The target was the RNase III domain of Ribonuclease 3 from Francisella philomiragia subsp. philomiragia.

Target sequence: YSRLYKILGYSFKNYTLLVRALTHRSKTKKNYERLEFLGDSILGFVIAEVLYMEFPDLAEGKLSQIRSKLVKGVTLANLALNFKLDEYIILGASEQGGHKREKILEDVFEAIIGAIYLDSD

Starting nanobody, numbered sequentially along the chain: EVQLVESGGGLVQPGGSLRLSCAASGRTFSINAMGWFRQAPGQEREFVALILWGEGDTDYSDSAKGRFTISRDNAKNTVYLQMNSLKPEDTGVYFCAALPIIHPSEFYWGQGTQVTVSS

Predicted starting complex, target first:
Amino acid sequence: YSRLYKILGYSFKNYTLLVRALTHRSKTKKNYERLEFLGDSILGFVIAEVLYMEFPDLAEGKLSQIRSKLVKGVTLANLALNFKLDEYIILGASEQGGHKREKILEDVFEAIIGAIYLDSD
Amino acid sequence: EVQLVESGGGLVQPGGSLRLSCAASGRTFSINAMGWFRQAPGQEREFVALILWGEGDTDYSDSAKGRFTISRDNAKNTVYLQMNSLKPEDTGVYFCAALPIIHPSEFYWGQGTQVTVSS
Repeated sequence: YSRLYKILGYSFKNYTLLVRALTHRSKTKKNYERLEFLGDSILGFVIAEVLYMEFPDLAEGKLSQIRSKLVKGVTLANLALNFKLDEYIILGASEQGGHKREKILEDVFEAIIGAIYLDSD
Repeated sequence: EVQLVESGGGLVQPGGSLRLSCAASGRTFSINAMGWFRQAPGQEREFVALILWGEGDTDYSDSAKGRFTISRDNAKNTVYLQMNSLKPEDTGVYFCAALPIIHPSEFYWGQGTQVTVSS
């Protein structure tokens, strides 16, 4: 995973967290879904915090519009492709060929955020 | 880490135009959005324009809308601000900024480029 660590800008201490974040439920019970749940909340919070701090002259309505654009599913899926996460996604037999599905890419990206949070704290 | 270098500032008469450039280097694939802010002497920094790296959605301050256009060249990792119909109140230091997605608390800033609009 050394190439992926360079792409992410983070090197995992707990390798199992990374593998779990990359694993679809079609493969195993220990998959990305719980990490995705956590990662969704972390992403929303950190983006809101950054917008609050760095855009002090913008009203809440504008801040909400910008945050919504930054975290929408197609945006996250495109970022996941930029990180080449599709090359690392682990699918079960029933989901083979789905490495570039928008929903899976979005979910894996959020799961990676959750995994980094747990591993870095 | 991302490094930002602005260029294209200068002195221009009211009603004139300038094109600012911001070249990004380093971990540029991690950037979610880039934008422009400005600060006049004795004033707080203000938002000018933003472009999202994924779909290319844009957003503008009220003062910039209709006069300024933000655009990007992904192959060059560069963002542009085309400023038309410049007014003396547009005078200030223009900062390029980048928001990474993995570590969003690490908001990156350029050094700034001076824009002076004087009669």

The structures and binding effects that follow, however believable, were computed and never measured.

## Step 1: position 104

With P to M at position 104 in place, the binder was predicted to match the parent sequence, here the starting nanobody. The proline, in CDR3, had rested against the target's V46 and I47, while methionine reached only V46. A longer hydrophobic side chain apparently bought nothing, and the mutation was dropped.

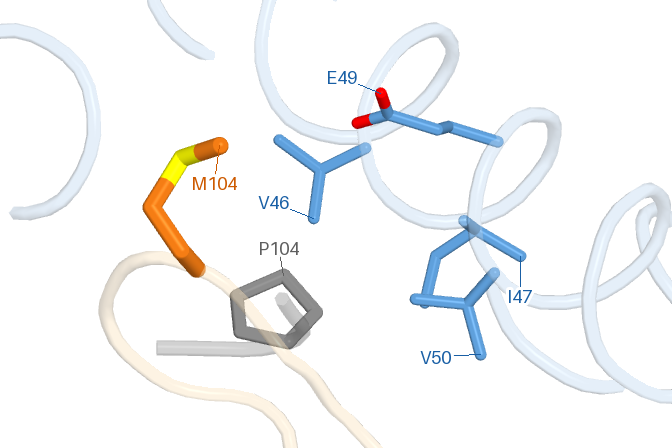
P to M at position 104 near target V46, I47, E49 and V50, with the old side chain gray, the new one orange and the target's residues blue. These views use one predicted model apiece and draw its polar contacts as dashes; some don't hold up in repeat predictions, and the text doesn't count them.

## Step 2: positions 27 and 102

The binder bearing R to Y at position 27 and I to T at position 102 stuck to the target worse than the parent sequence in the prediction. In CDR1, tyrosine kept arginine's hydrogen bond to the backbone of target I7 and added another to G9. In CDR3, threonine held target F83 but lost F109. Putting a small polar residue against aromatic rings may have been the cost, though the mutations were not separated. Neither was kept.

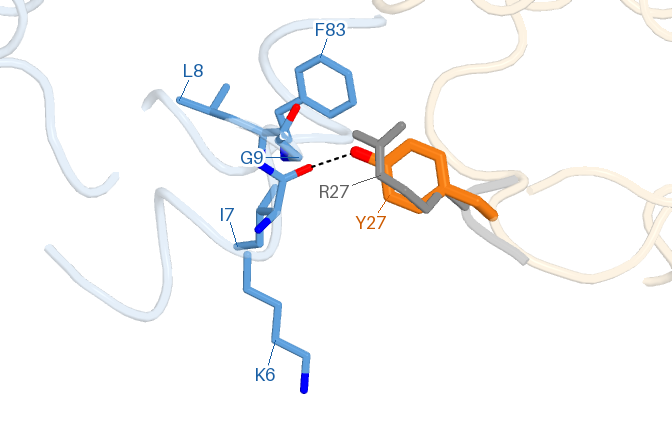
R to Y at position 27, beside target K6, I7, G9 and F83.

## Step 3: positions 54 and 105

Next came G to F at position 54 and S to A at position 105. The computed verdict was a gain. Glycine in CDR2 had only grazed target N78, whereas phenylalanine lay across N78, L79 and N82. Alanine in CDR3 brushed target V46, I47 and V50, where serine had brushed V50 alone. Both mutations offered nonpolar surface to the target's helices, so either could have helped. Both entered the parent sequence.

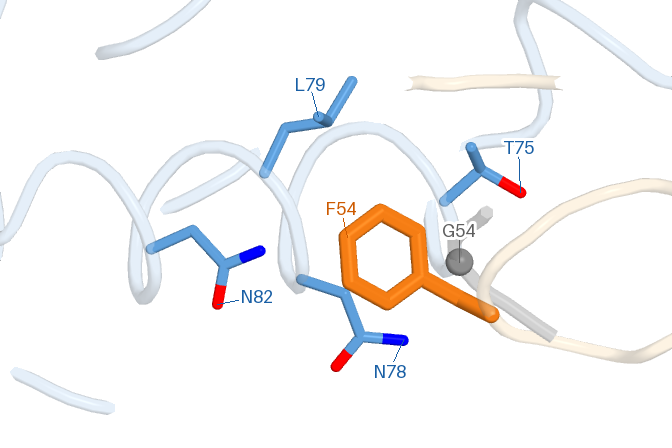
G to F at position 54, with target T75, N78, L79 and N82.

## Step 4: position 106

E to P at position 106 probably left the binder holding the target less tightly, going by the prediction. The glutamate had only skimmed target V50, and proline made no lasting contact. The binder's H103 also lost its contact with target I116, so proline's rigid backbone may have disturbed CDR3. The parent sequence stayed.

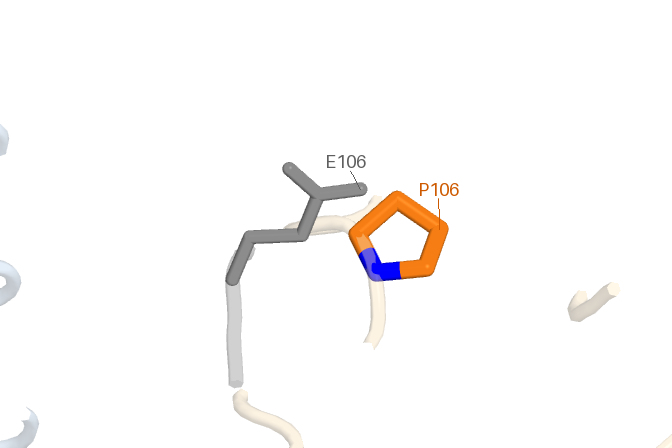
E to P at position 106, with the old binder laid onto the new pose and no target residue close enough to draw.

## Step 5: positions 54 and 57

According to the prediction, F to K at position 54 with D to F at position 57 made the binder far worse at holding the target. Lysine gave up the ring's contacts with target N78 and L79 and scarcely reached N82. The new phenylalanine met target Q65 and K69, but removed a negative charge near K69 and K72. Lost packing and a more positive CDR2 facing those lysines could both have hurt. The pair was discarded.

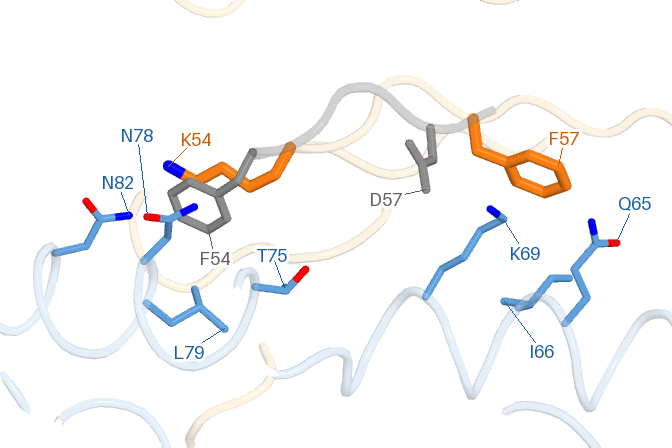
F to K at position 54 and D to F at position 57, with target Q65, K69, N78, L79 and N82.

## Step 6: position 104

One would have expected the variant with P to T at position 104 to bind more tightly than the parent sequence. By now the proline had no stable contact, and threonine only grazed target V46. Around it, the binder's A105 settled against target V46 and V50, and its L99 against V50, while its I101 lost L43, L79 and F109. This suggested that CDR3 had reseated, although the contacts did not clearly explain the gain. Threonine was carried forward.

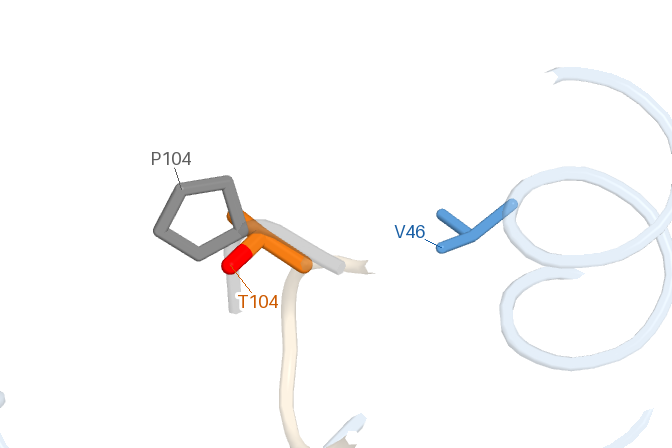
P to T at position 104, next to target V46.

## Step 7: positions 54 and 58

With F to I at position 54 and T to D at position 58, the binder appeared in the model to equal the parent sequence. Isoleucine kept target N78 and L79 and exchanged N82 for T75, hinting that a hydrophobic side chain could serve here without a ring. Aspartate, like threonine before it, made only glancing contact with target K69. Neither mutation was adopted.

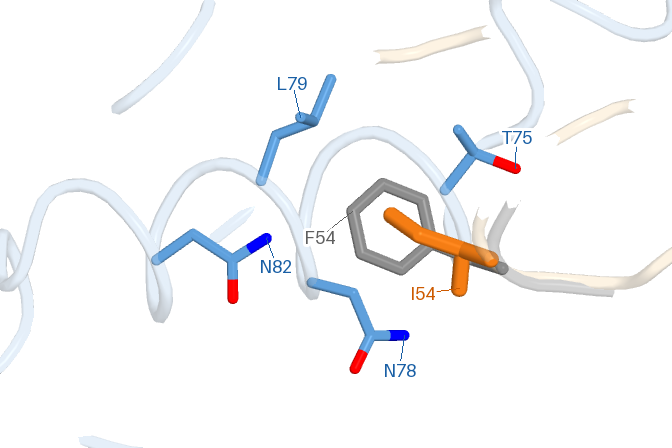
F to I at position 54, with target T75, N78, L79 and N82.

## Step 8: position 55

The binder bearing E to I at position 55 was predicted to stick as well as the parent sequence. This CDR2 glutamate had formed a salt bridge with target K72 and leaned on V74. Isoleucine merely brushed these and nearby K69 and T75. The bridge thus seemed dispensable, perhaps because the binder's D57 also paired with K72. The glutamate stayed.

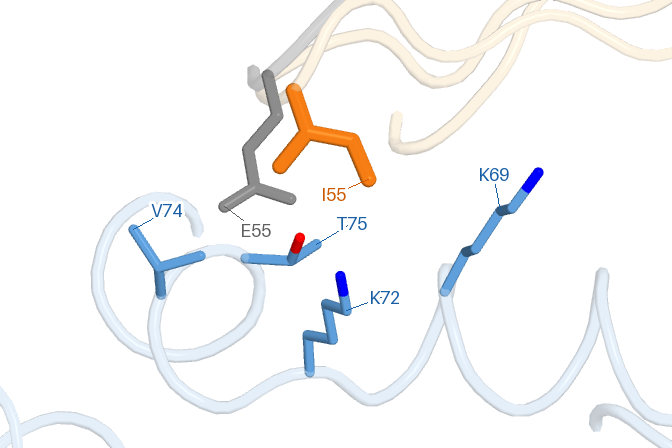
E to I at position 55, near target K69, K72, V74 and T75.

## Step 9: positions 29, 99 and 107

This step combined F to Y at position 29, L to F at position 99 and F to V at position 107. The computed verdict was a loss. In CDR1, tyrosine preserved the contacts with target I7, N82 and F83 and added a hydrogen bond to the I7 backbone. In CDR3, F99 kept target V50 and traded L70 for F55, while V107 lost target V50 and F55, retaining only E54. Shrinking residue 107 was a plausible cause, and all three were set aside.

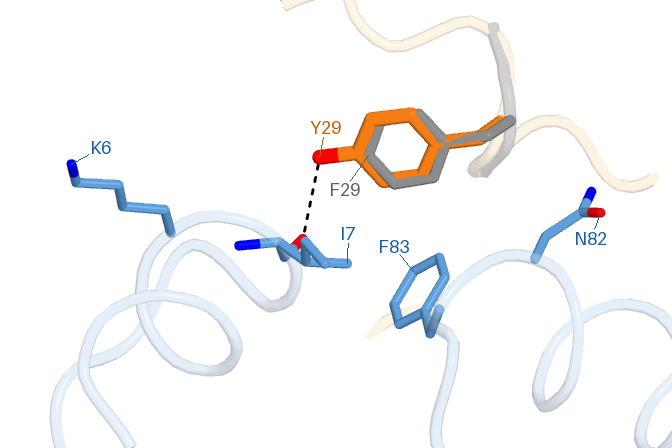
F to Y at position 29, with target K6, I7, N82 and F83.

## Step 10: positions 29 and 107

F to Y at position 29 and F to V at position 107, now without the mutation at 99, probably left the binder less tightly bound than the parent sequence, as modelled. Tyrosine again added its hydrogen bond, and valine again lost target V50 and F55. The mutation at 99 was therefore not needed for a loss. The missing ring at 107 looked the likelier culprit, though tyrosine was not cleared. Neither was kept.

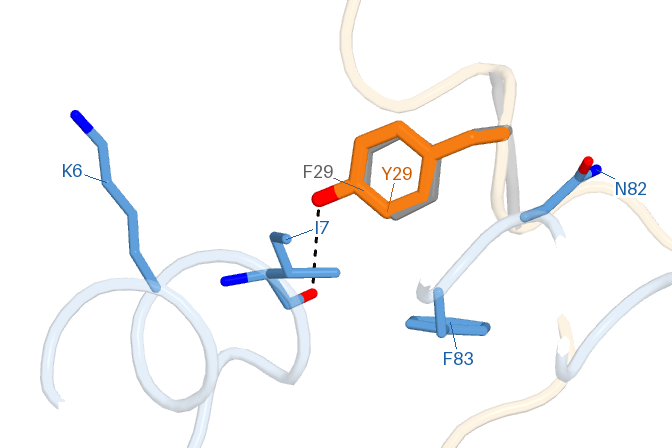
F to Y at position 29, again with target K6, I7, N82 and F83.

## Step 11: position 59

According to the prediction, D to K at position 59 made the binder much worse at holding the target. This CDR2 aspartate had formed salt bridges with target K62 and K69. Lysine still touched target I66, but broke the bridges and placed a positive charge beside those lysines. Attraction had presumably turned to repulsion, and the aspartate stayed.

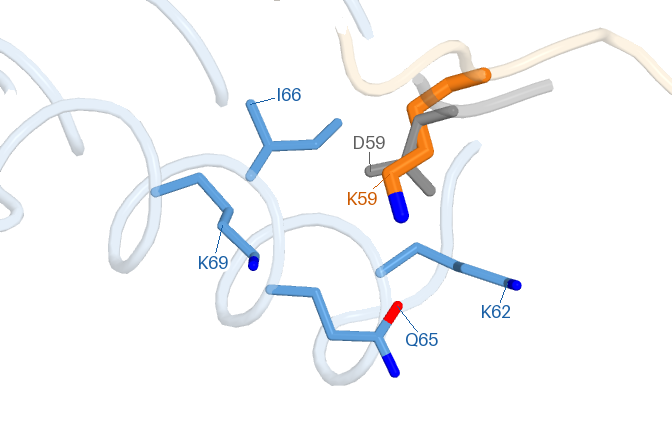
D to K at position 59, facing target K62, Q65, I66 and K69.

## Step 12: position 107

One would have expected the variant with F to N at position 107 to bind far more weakly than the parent sequence. The ring had covered target V50, E54 and F55, while asparagine found no lasting partner. The binder's L99 and A105 also slipped off target V50. Like the valine variants, this suggested that the patch needed a large hydrophobic side chain. Phenylalanine was retained.

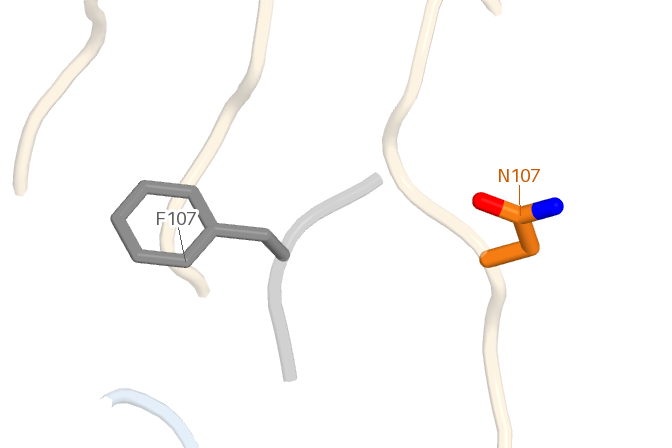
F to N at position 107, with the old binder laid onto the new pose and no target residue close enough to draw.

## Step 13: positions 30, 50 and 57

With S to R at position 30, L to F at position 50 and D to T at position 57, the binder was predicted to underperform the parent sequence. Arginine in CDR1 kept target F83 and gained hydrogen bonds to the K6 and I7 backbone, but the binder's R27 lost its own bond to I7. In CDR2, phenylalanine met target I66 as leucine had, and threonine replaced a salt bridge to K72 with packing against K69. The lost charge may have mattered, but was not isolated. None was adopted.

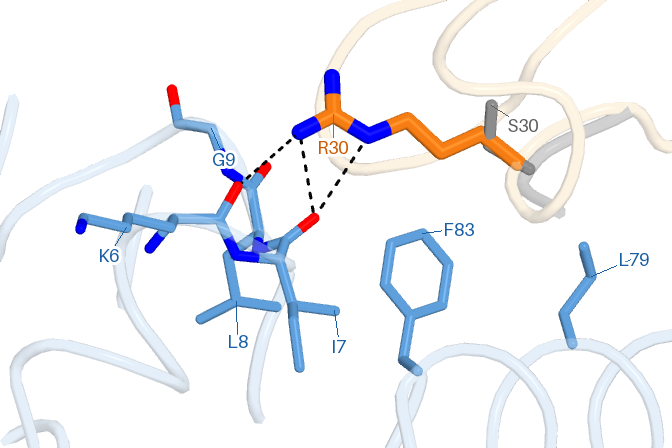
S to R at position 30, beside target K6, I7, L79 and F83.

## Step 14: position 102

The binder bearing I to F at position 102 stuck better than the parent sequence in the prediction. Isoleucine had rested on target F83 alone. Phenylalanine also reached target L8, F109, I112, I113 and I116, apparently filling a hydrophobic pocket that the smaller residue had left partly empty. It joined the parent sequence.

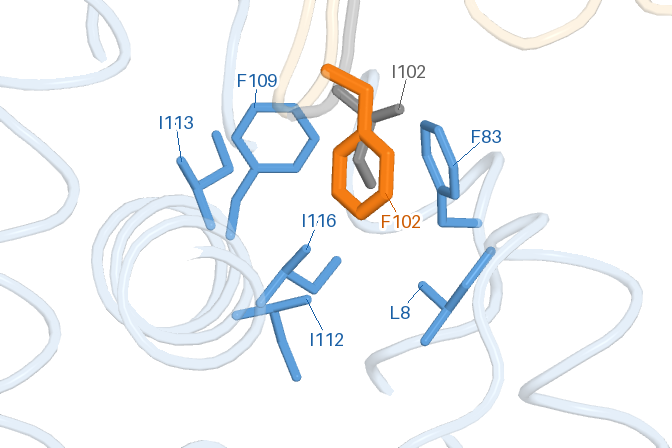
I to F at position 102, among target L8, F83, F109, I112, I113 and I116.

## Step 15: positions 54, 99 and 102

Then came F to N at position 54, L to Y at position 99 and F to E at position 102. The computed verdict was a large loss. Asparagine kept target N78 but lost T75 and L79, while tyrosine added I47 to leucine's V50 and L70. Glutamate only skimmed target L8 and F83. Burying a charge among such residues is costly, so vacating the pocket probably contributed, alongside the loss at 54. All three were discarded.

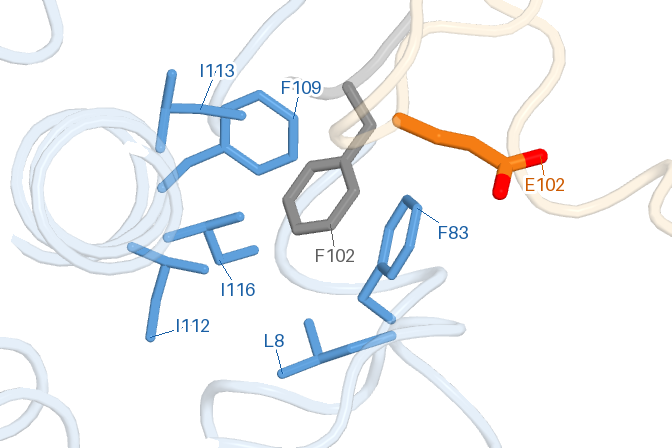
F to E at position 102, with target L8, F83, F109, I112, I113 and I116.

## Step 16: positions 32, 52 and 55

N to G at position 32, L to V at position 52 and E to D at position 55 probably left the binder more tightly bound, according to the model. Glycine in CDR1 surrendered asparagine's backbone hydrogen bond to target L70 and its contacts with L70 and L79. In CDR2, valine kept target K69 but lost L70, and aspartate preserved the K72 salt bridge and V74 contact. The binder's D59 regained target I66, its Y60 bonded through the backbone to K62, and its I101 reached L79. Smaller side chains may have allowed a closer fit, but no single mutation could be credited. All three were kept.

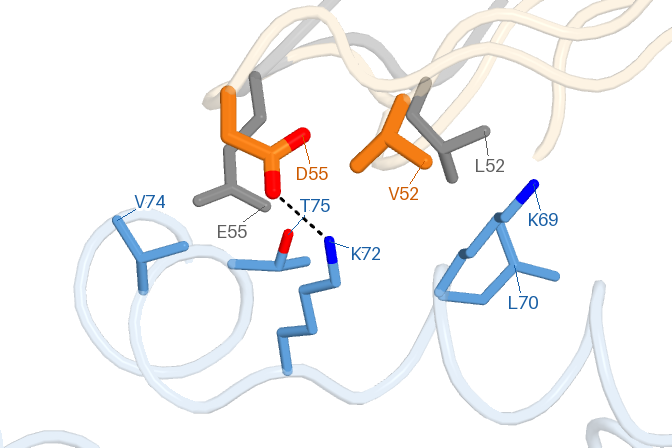
E to D at position 55 and L to V at position 52, with target K69, L70, K72, V74 and T75.

## The design and its target

That last variant was the best overall, carrying G32, V52, F54, D55, F102, T104 and A105. It was predicted to bind far better than the starting nanobody, with a confidently modelled interface.

Final sequence: EVQLVESGGGLVQPGGSLRLSCAASGRTFSIGAMGWFRQAPGQEREFVALIVWFDGDTDYSDSAKGRFTISRDNAKNTVYLQMNSLKPEDTGVYFCAALPIFHTAEFYWGQGTQVTVSS

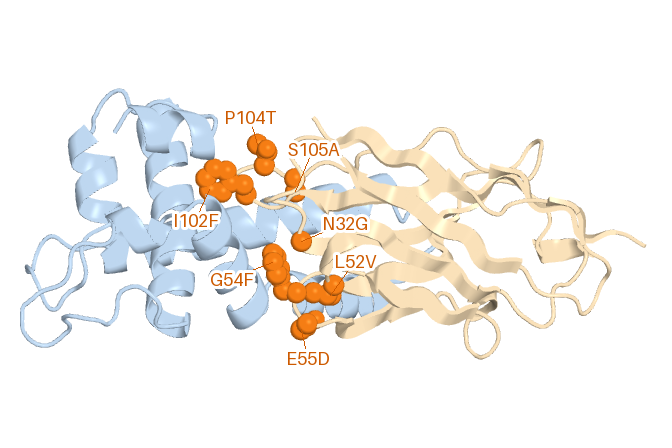
The final complex, with the target pale blue, the binder pale orange and side chains that differ from the start as orange spheres.

The predictions favored large hydrophobic side chains at three binder positions: phenylalanine at 102 in the pocket around target F83, F109 and I113, phenylalanine at 107 over target V50 and F55, and phenylalanine or perhaps isoleucine at 54 against target N78 and L79. The binder's F29 against target I7 and F83, and its framework F37 and F47 against target F55, supported this surface.

Facing the target's K62, K69 and K72, the predictions favored an acidic CDR2, most clearly aspartate at 59 and tentatively at 57, while the charge at 55 seemed optional. Threonine suited position 104, and smaller residues at 32, 52 and 55 helped as a group. The things to avoid were positive charge at 59, proline at 106, a small polar residue at 107 and, judging from combined mutations, polar or charged side chains at 54 and 102.